Side-chain changes in a minibinder against a RidA family protein

The target is a RidA family protein from Alphaproteobacteria, possibly a single domain of it. The site comprises a short helix with its following loop, a neighbouring helix end, and stretches near both termini.

Target sequence: MTRSFIPRILKLGETKMTDNSPIIQRHRPEFLHNKPHFTNLIISEAGKQVHLSGLLASTAEGVLVGEGDLAVQMKYIFDNIRETLAIAGATPADVVRQRIFVVDLQLAQRPIIQNAMNEFYGEAGSATSTCIGVQALLTEGAMVEIDVTALTPSLVG

The starting design is a helical minibinder of 93 residues: MSKYKNEEEMEAEAIRLLRIAVRYMKKQGQPLDEEYLLNFFARLLRYGLSALGKKPPPFISVKGFEDKDEESEEFQKYLSYLEKGLDVIEEEQ

All structures and binding effects described here come from computation, not experiment. Each step mutates the current lead, initially the starting design, and is compared with it.

The first step, N39L/R43G/Y47K, is predicted to make the binder hold the target far less tightly. No reliable pose emerges. Binder N39 had no steady partner, but R43 formed a salt bridge with target D94 and hydrogen bonds to G89 and T152, while Y47 lay against target T91, P92, A93 and A124. These losses are plausible causes, though they cannot be separated.

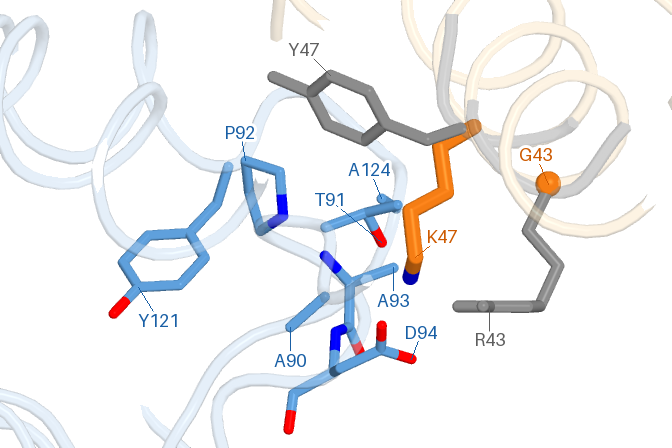
Y47K and R43G laid onto the earlier pose near target T91, P92 and D94, with old side chains gray, new ones orange and target residues blue. Only one of the repeated predictions is pictured each time, with dashes for its possible hydrogen bonds; the text counts only contacts that most of the models share.

When introduced into the binder, A21R improves predicted binding. The alanine in the first helix only grazed target A86, whereas arginine reaches A88 and G89 and hydrogen-bonds to the backbone of I87. Capping the end of this target helix may outweigh the nearby positive charge of target K48. The variant becomes the current lead.

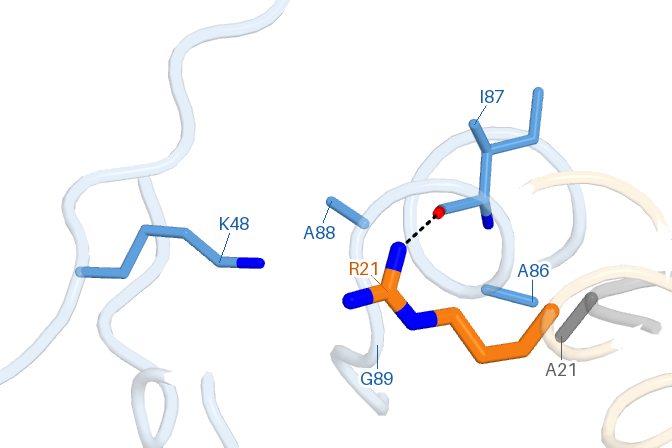
A21R beside target K48, I87, A88 and G89.

For R43H, the computed outlook is strongly negative. Histidine, in the second helix, merely brushes target D19 and T91, the bonds to G89, D94 and T152 disappear, and the pose shifts. Shorter and mostly uncharged, it probably cannot bridge the partners that arginine does.

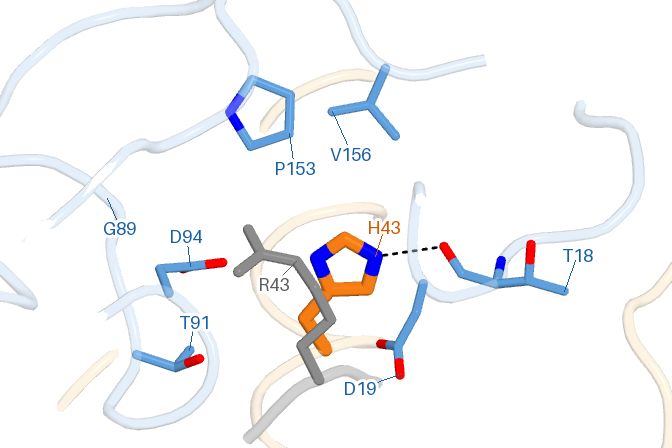
R43H near target G89, T91 and D94.

With K3W/F40Q in place, modelled binding is far weaker than for the current lead. Tryptophan in the opening loop still touches target R82 but forfeits the salt bridge to D79. Binder F40 covered target A86, G89, A90 and T91, a surface suited to a flat nonpolar ring, and glutamine makes only glancing contact. Either loss could matter.

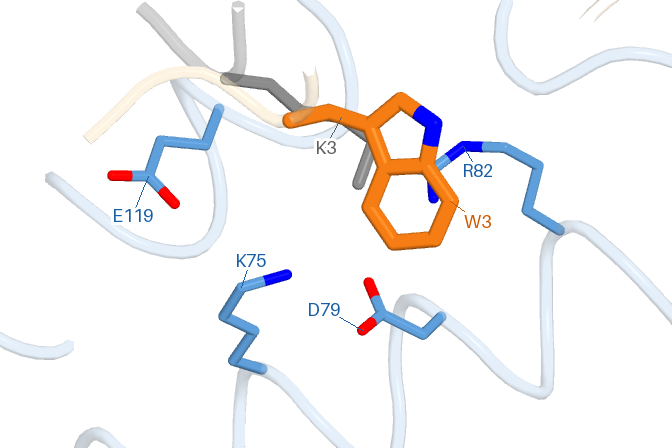
K3W near target K75, D79 and R82.

The L17E/D33N variant looks like a worse binder in the prediction. Glutamate in the first helix gains a salt bridge to target R82 but loses the leucine's contact with target E83, while N33 settles against target L155. A charge beside an acidic neighbour may be a poor trade for nonpolar packing.

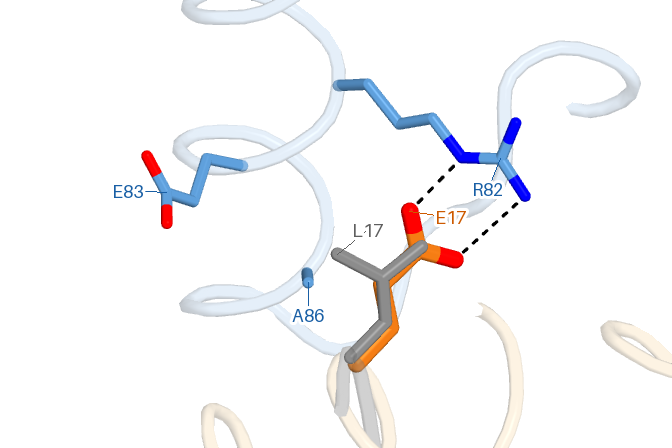
L17E against target R82, E83 and A86.

As a variant of the current lead, Y36R/V62I is a weaker predicted binder. Arginine in the second helix keeps contact with target L155 but sits near the like charge of K48, and binder R43 loses its bond to target T152. These changes may outweigh the contact that I62, in a loop, adds with target I9.

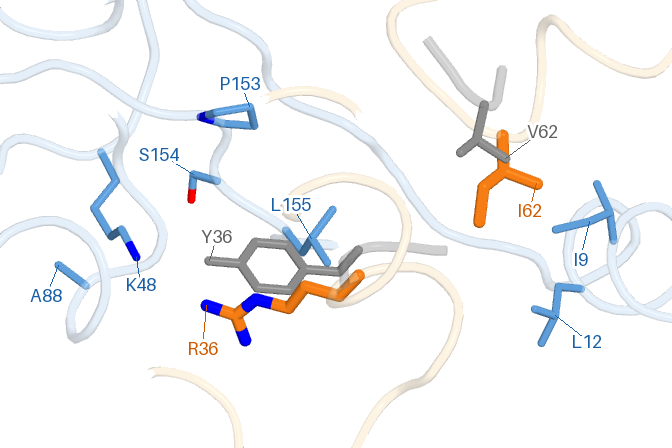
Y36R and V62I with target I9, L12, K48 and L155.

Put simply, E35R/A51V is expected to tighten binding. Where glutamate rested on target L12, arginine hydrogen-bonds to the backbones of L12 and T15 and lies against G13 and M17. Exposed carbonyls suit its hydrogen-bond donors, making it the likelier contributor, since V51 only skims the target around F120. Both mutations are carried forward.

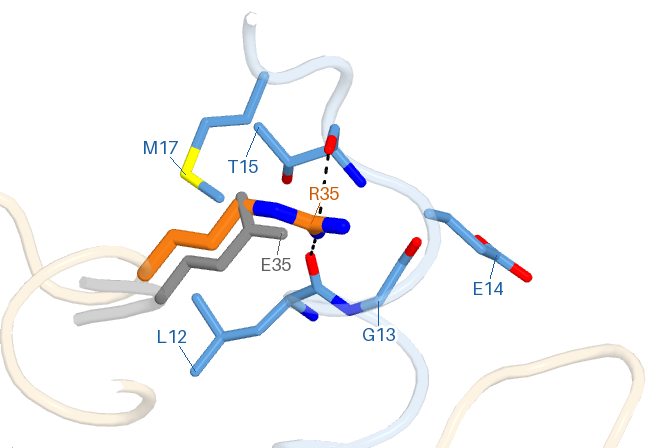
E35R beside target L12, G13, T15 and M17.

Introducing E34I/V62L impairs predicted binding. Binder E34 grazed target L12 and V62 touched G13, but neither replacement finds a steady partner. The pose shifts, breaking the bond from binder R35 to target L12 and the salt bridge from binder D87 to target R8. The added nonpolar surface apparently goes unused.

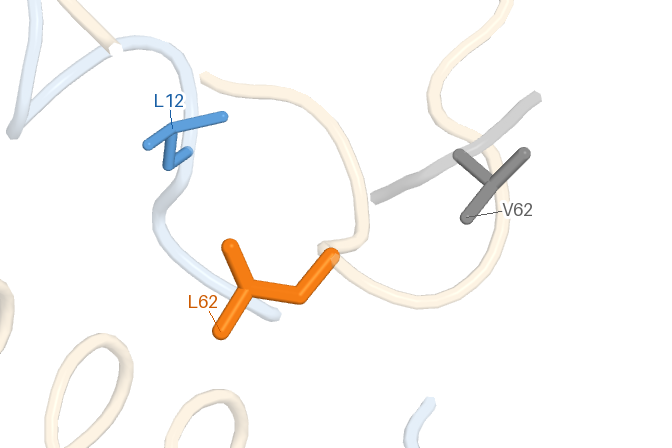
V62L near target L12, with the old binder laid onto the new pose.

The modelled outlook for I20K/L86E is negative. Lysine in the first helix forms a salt bridge with target E83 but leaves target A86. Glutamate in the third helix abandons the leucine's contacts with target R8 and L12, and the pose moves. Again, a new ion pair does not seem to repay lost packing.

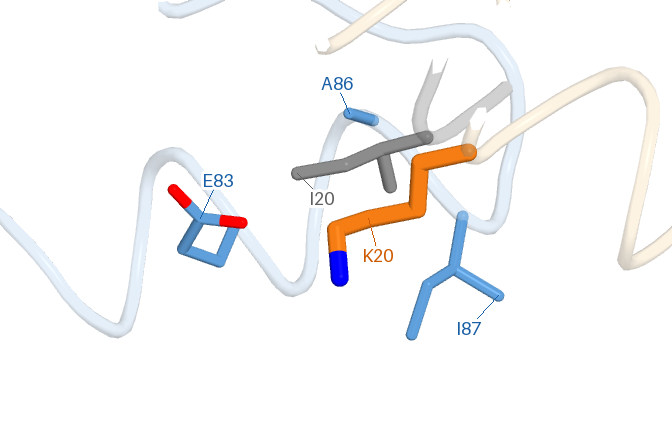
I20K against target E83, A86 and I87.

With R21I/N39Y/L79W in place, predicted binding is much weaker. No dependable pose is found, so the cause is uncertain. Isoleucine cannot make the side-chain hydrogen bond from binder R21 to target I87, and bulky rings replace N39, which brushed target P153, and L79, which touched target F5.

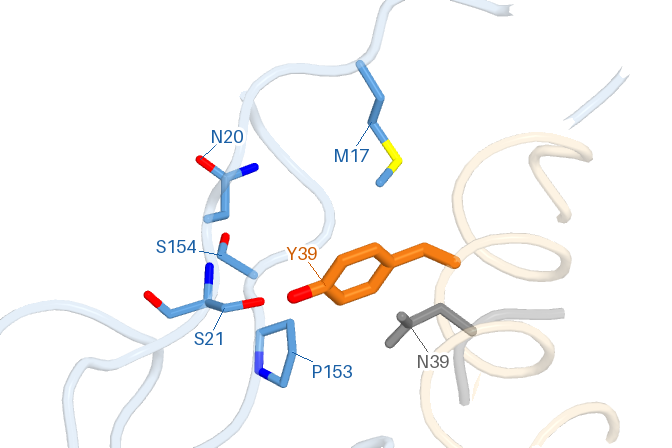
N39Y laid onto the earlier pose near target M17, S21 and P153.

The L38I/S50L/E90Q variant looks like a better binder in the model. Binder I38 adds target L12 to its contact with I9. L50 keeps the serine's backbone hydrogen bond to target E123 and its packing on E123 and A124, while Q90 replaces a salt bridge to target R8 with a hydrogen bond. Closer nonpolar packing may help, but the contacts single out no cause. All three mutations enter the current lead.

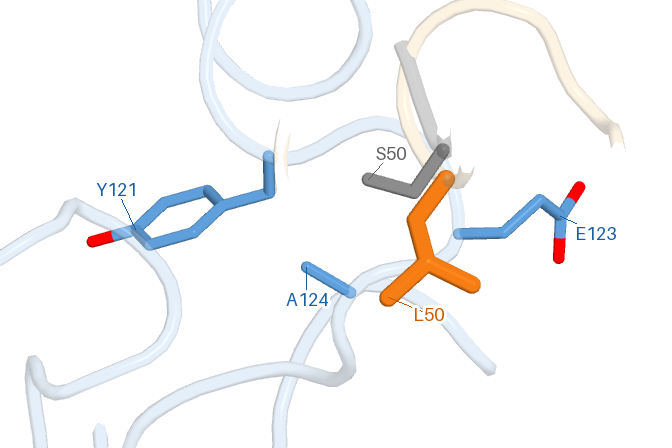
S50L beside target Y121, E123 and A124.

Relative to the current lead, Y36K is a weaker predicted binder. The tyrosine lay across target S154 and L155, and lysine exchanges this for a backbone hydrogen bond to G157. As with Y36R/V62I, binder R43 loses target T152, suggesting that the ring helps seat the target's tail.

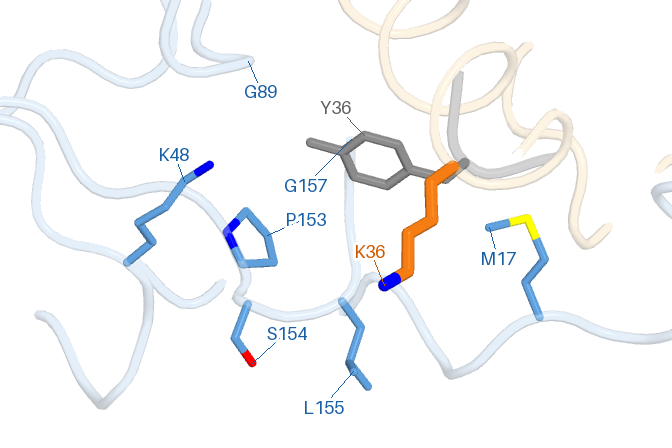
Y36K near target S154, L155 and G157.

In short, R35L is predicted to loosen binding. The arginine, by now packing on target L12 and T15 without its earlier hydrogen bonds, gives way to a leucine that touches M17 instead. Length and polarity may both suit this stretch of the target.

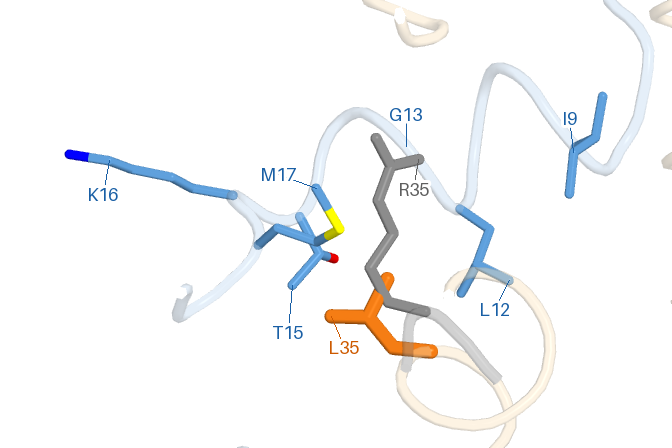
R35L near target L12, T15 and M17.

When introduced, N39M/Y47I reduces computed binding. Methionine finds no steady partner where asparagine grazed target M17. Isoleucine retains target P92 but lacks the hydroxyl with which Y47 bonded to target R82 and the F120 backbone, probably the more important change.

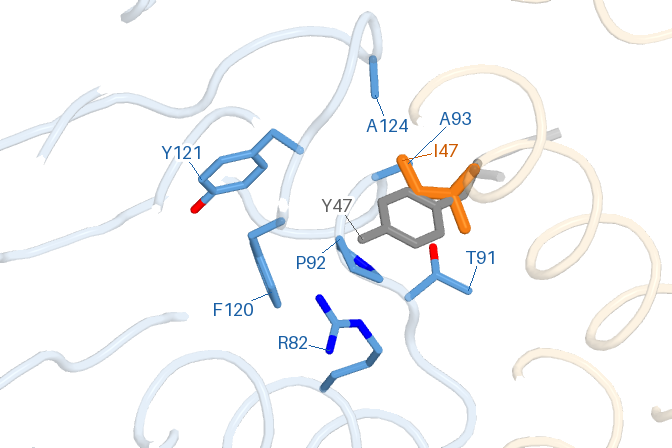
Y47I among target R82, P92 and F120.

For R35E/I38L/L50E, the predicted outlook is unfavorable. The first two mutations restore starting residues: E35 loses target T15, and L38 trades target L12 for F5. E50 loses steady contact altogether, perhaps repelled by target E123. Binder F65 and L79 also leave target I9, so the damage is widely spread.

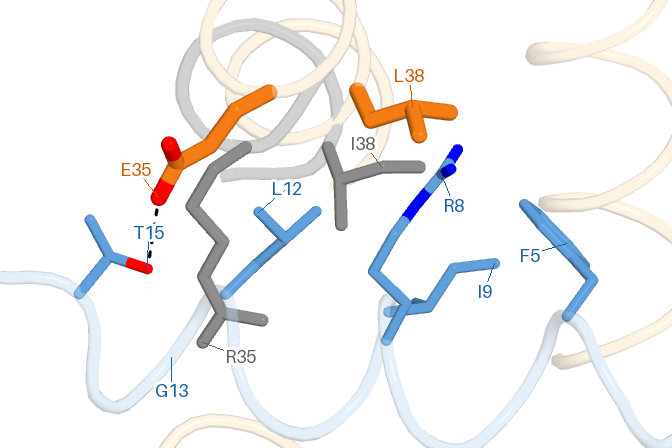
R35E and I38L near target F5, I9, L12 and T15.

With N39D/L86K in place, expected binding is weaker than for the current lead. Aspartate remains as peripheral as asparagine. Binder L86 packed on target R8 and I9, but lysine scarcely reaches R8, and binder F65 and L79 lose target I9. Since glutamate here also lost contact, the position seems to prefer an uncharged side chain.

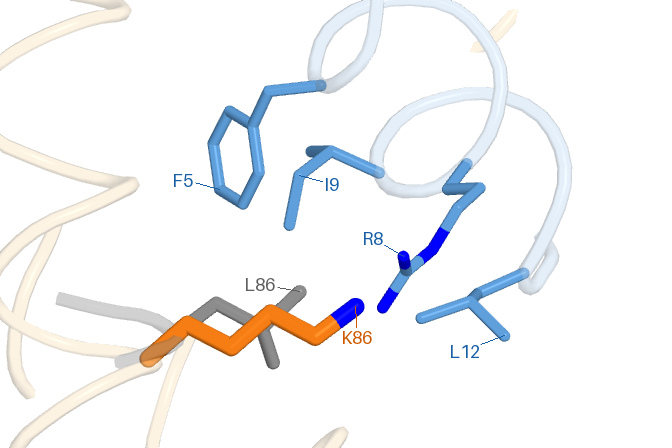
L86K near target R8, I9 and L12.

The Y36L/L50K/L79F variant is modelled as a poorer binder. L36 keeps target L155 but loses S154, K50 keeps the backbone bond to target E123 without the packing, and F79 keeps target I9 but loses L10. Binder R21 also loses its bond to target I87. Several small losses may add up.

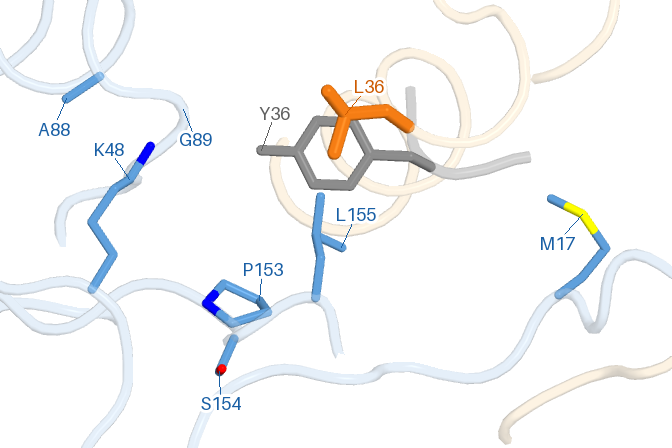
Y36L near target P153, S154 and L155.

The best design overall carries A21R/E35R/L38I/S50L/A51V/E90Q. It is predicted to bind far better than the starting design, with a confidently modelled interface.

Final sequence: MSKYKNEEEMEAEAIRLLRIRVRYMKKQGQPLDERYLINFFARLLRYGLLVLGKKPPPFISVKGFEDKDEESEEFQKYLSYLEKGLDVIQEEQ

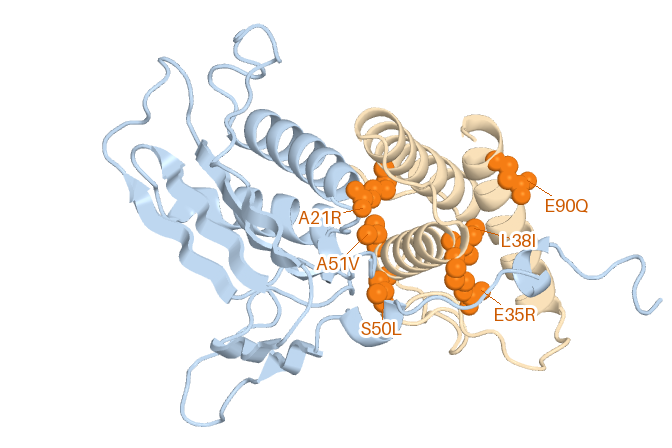
The final complex, with the target pale blue, the binder pale orange and side chains that differ from the start as orange spheres.

Single mutations give the clearest guidance. The predictions favor arginine at binder position 43 to join target G89, D94 and T152, at 21 to reach the I87 backbone, and at 35 to lie along L12 and T15. They also favor tyrosine at binder position 36, against target S154 and L155.

Combined mutations suggest, less firmly, keeping binder F40 over target A86 and G89, and Y47 between target R82, P92 and F120. They favor aliphatic side chains at binder positions 17 and 20 against the central target helix, at 38, 79 and 86 around target I9, and at 50 beside target A124. The predictions argue against shortening the arginines, replacing the interface rings, or putting charges in these nonpolar positions, even where a salt bridge results.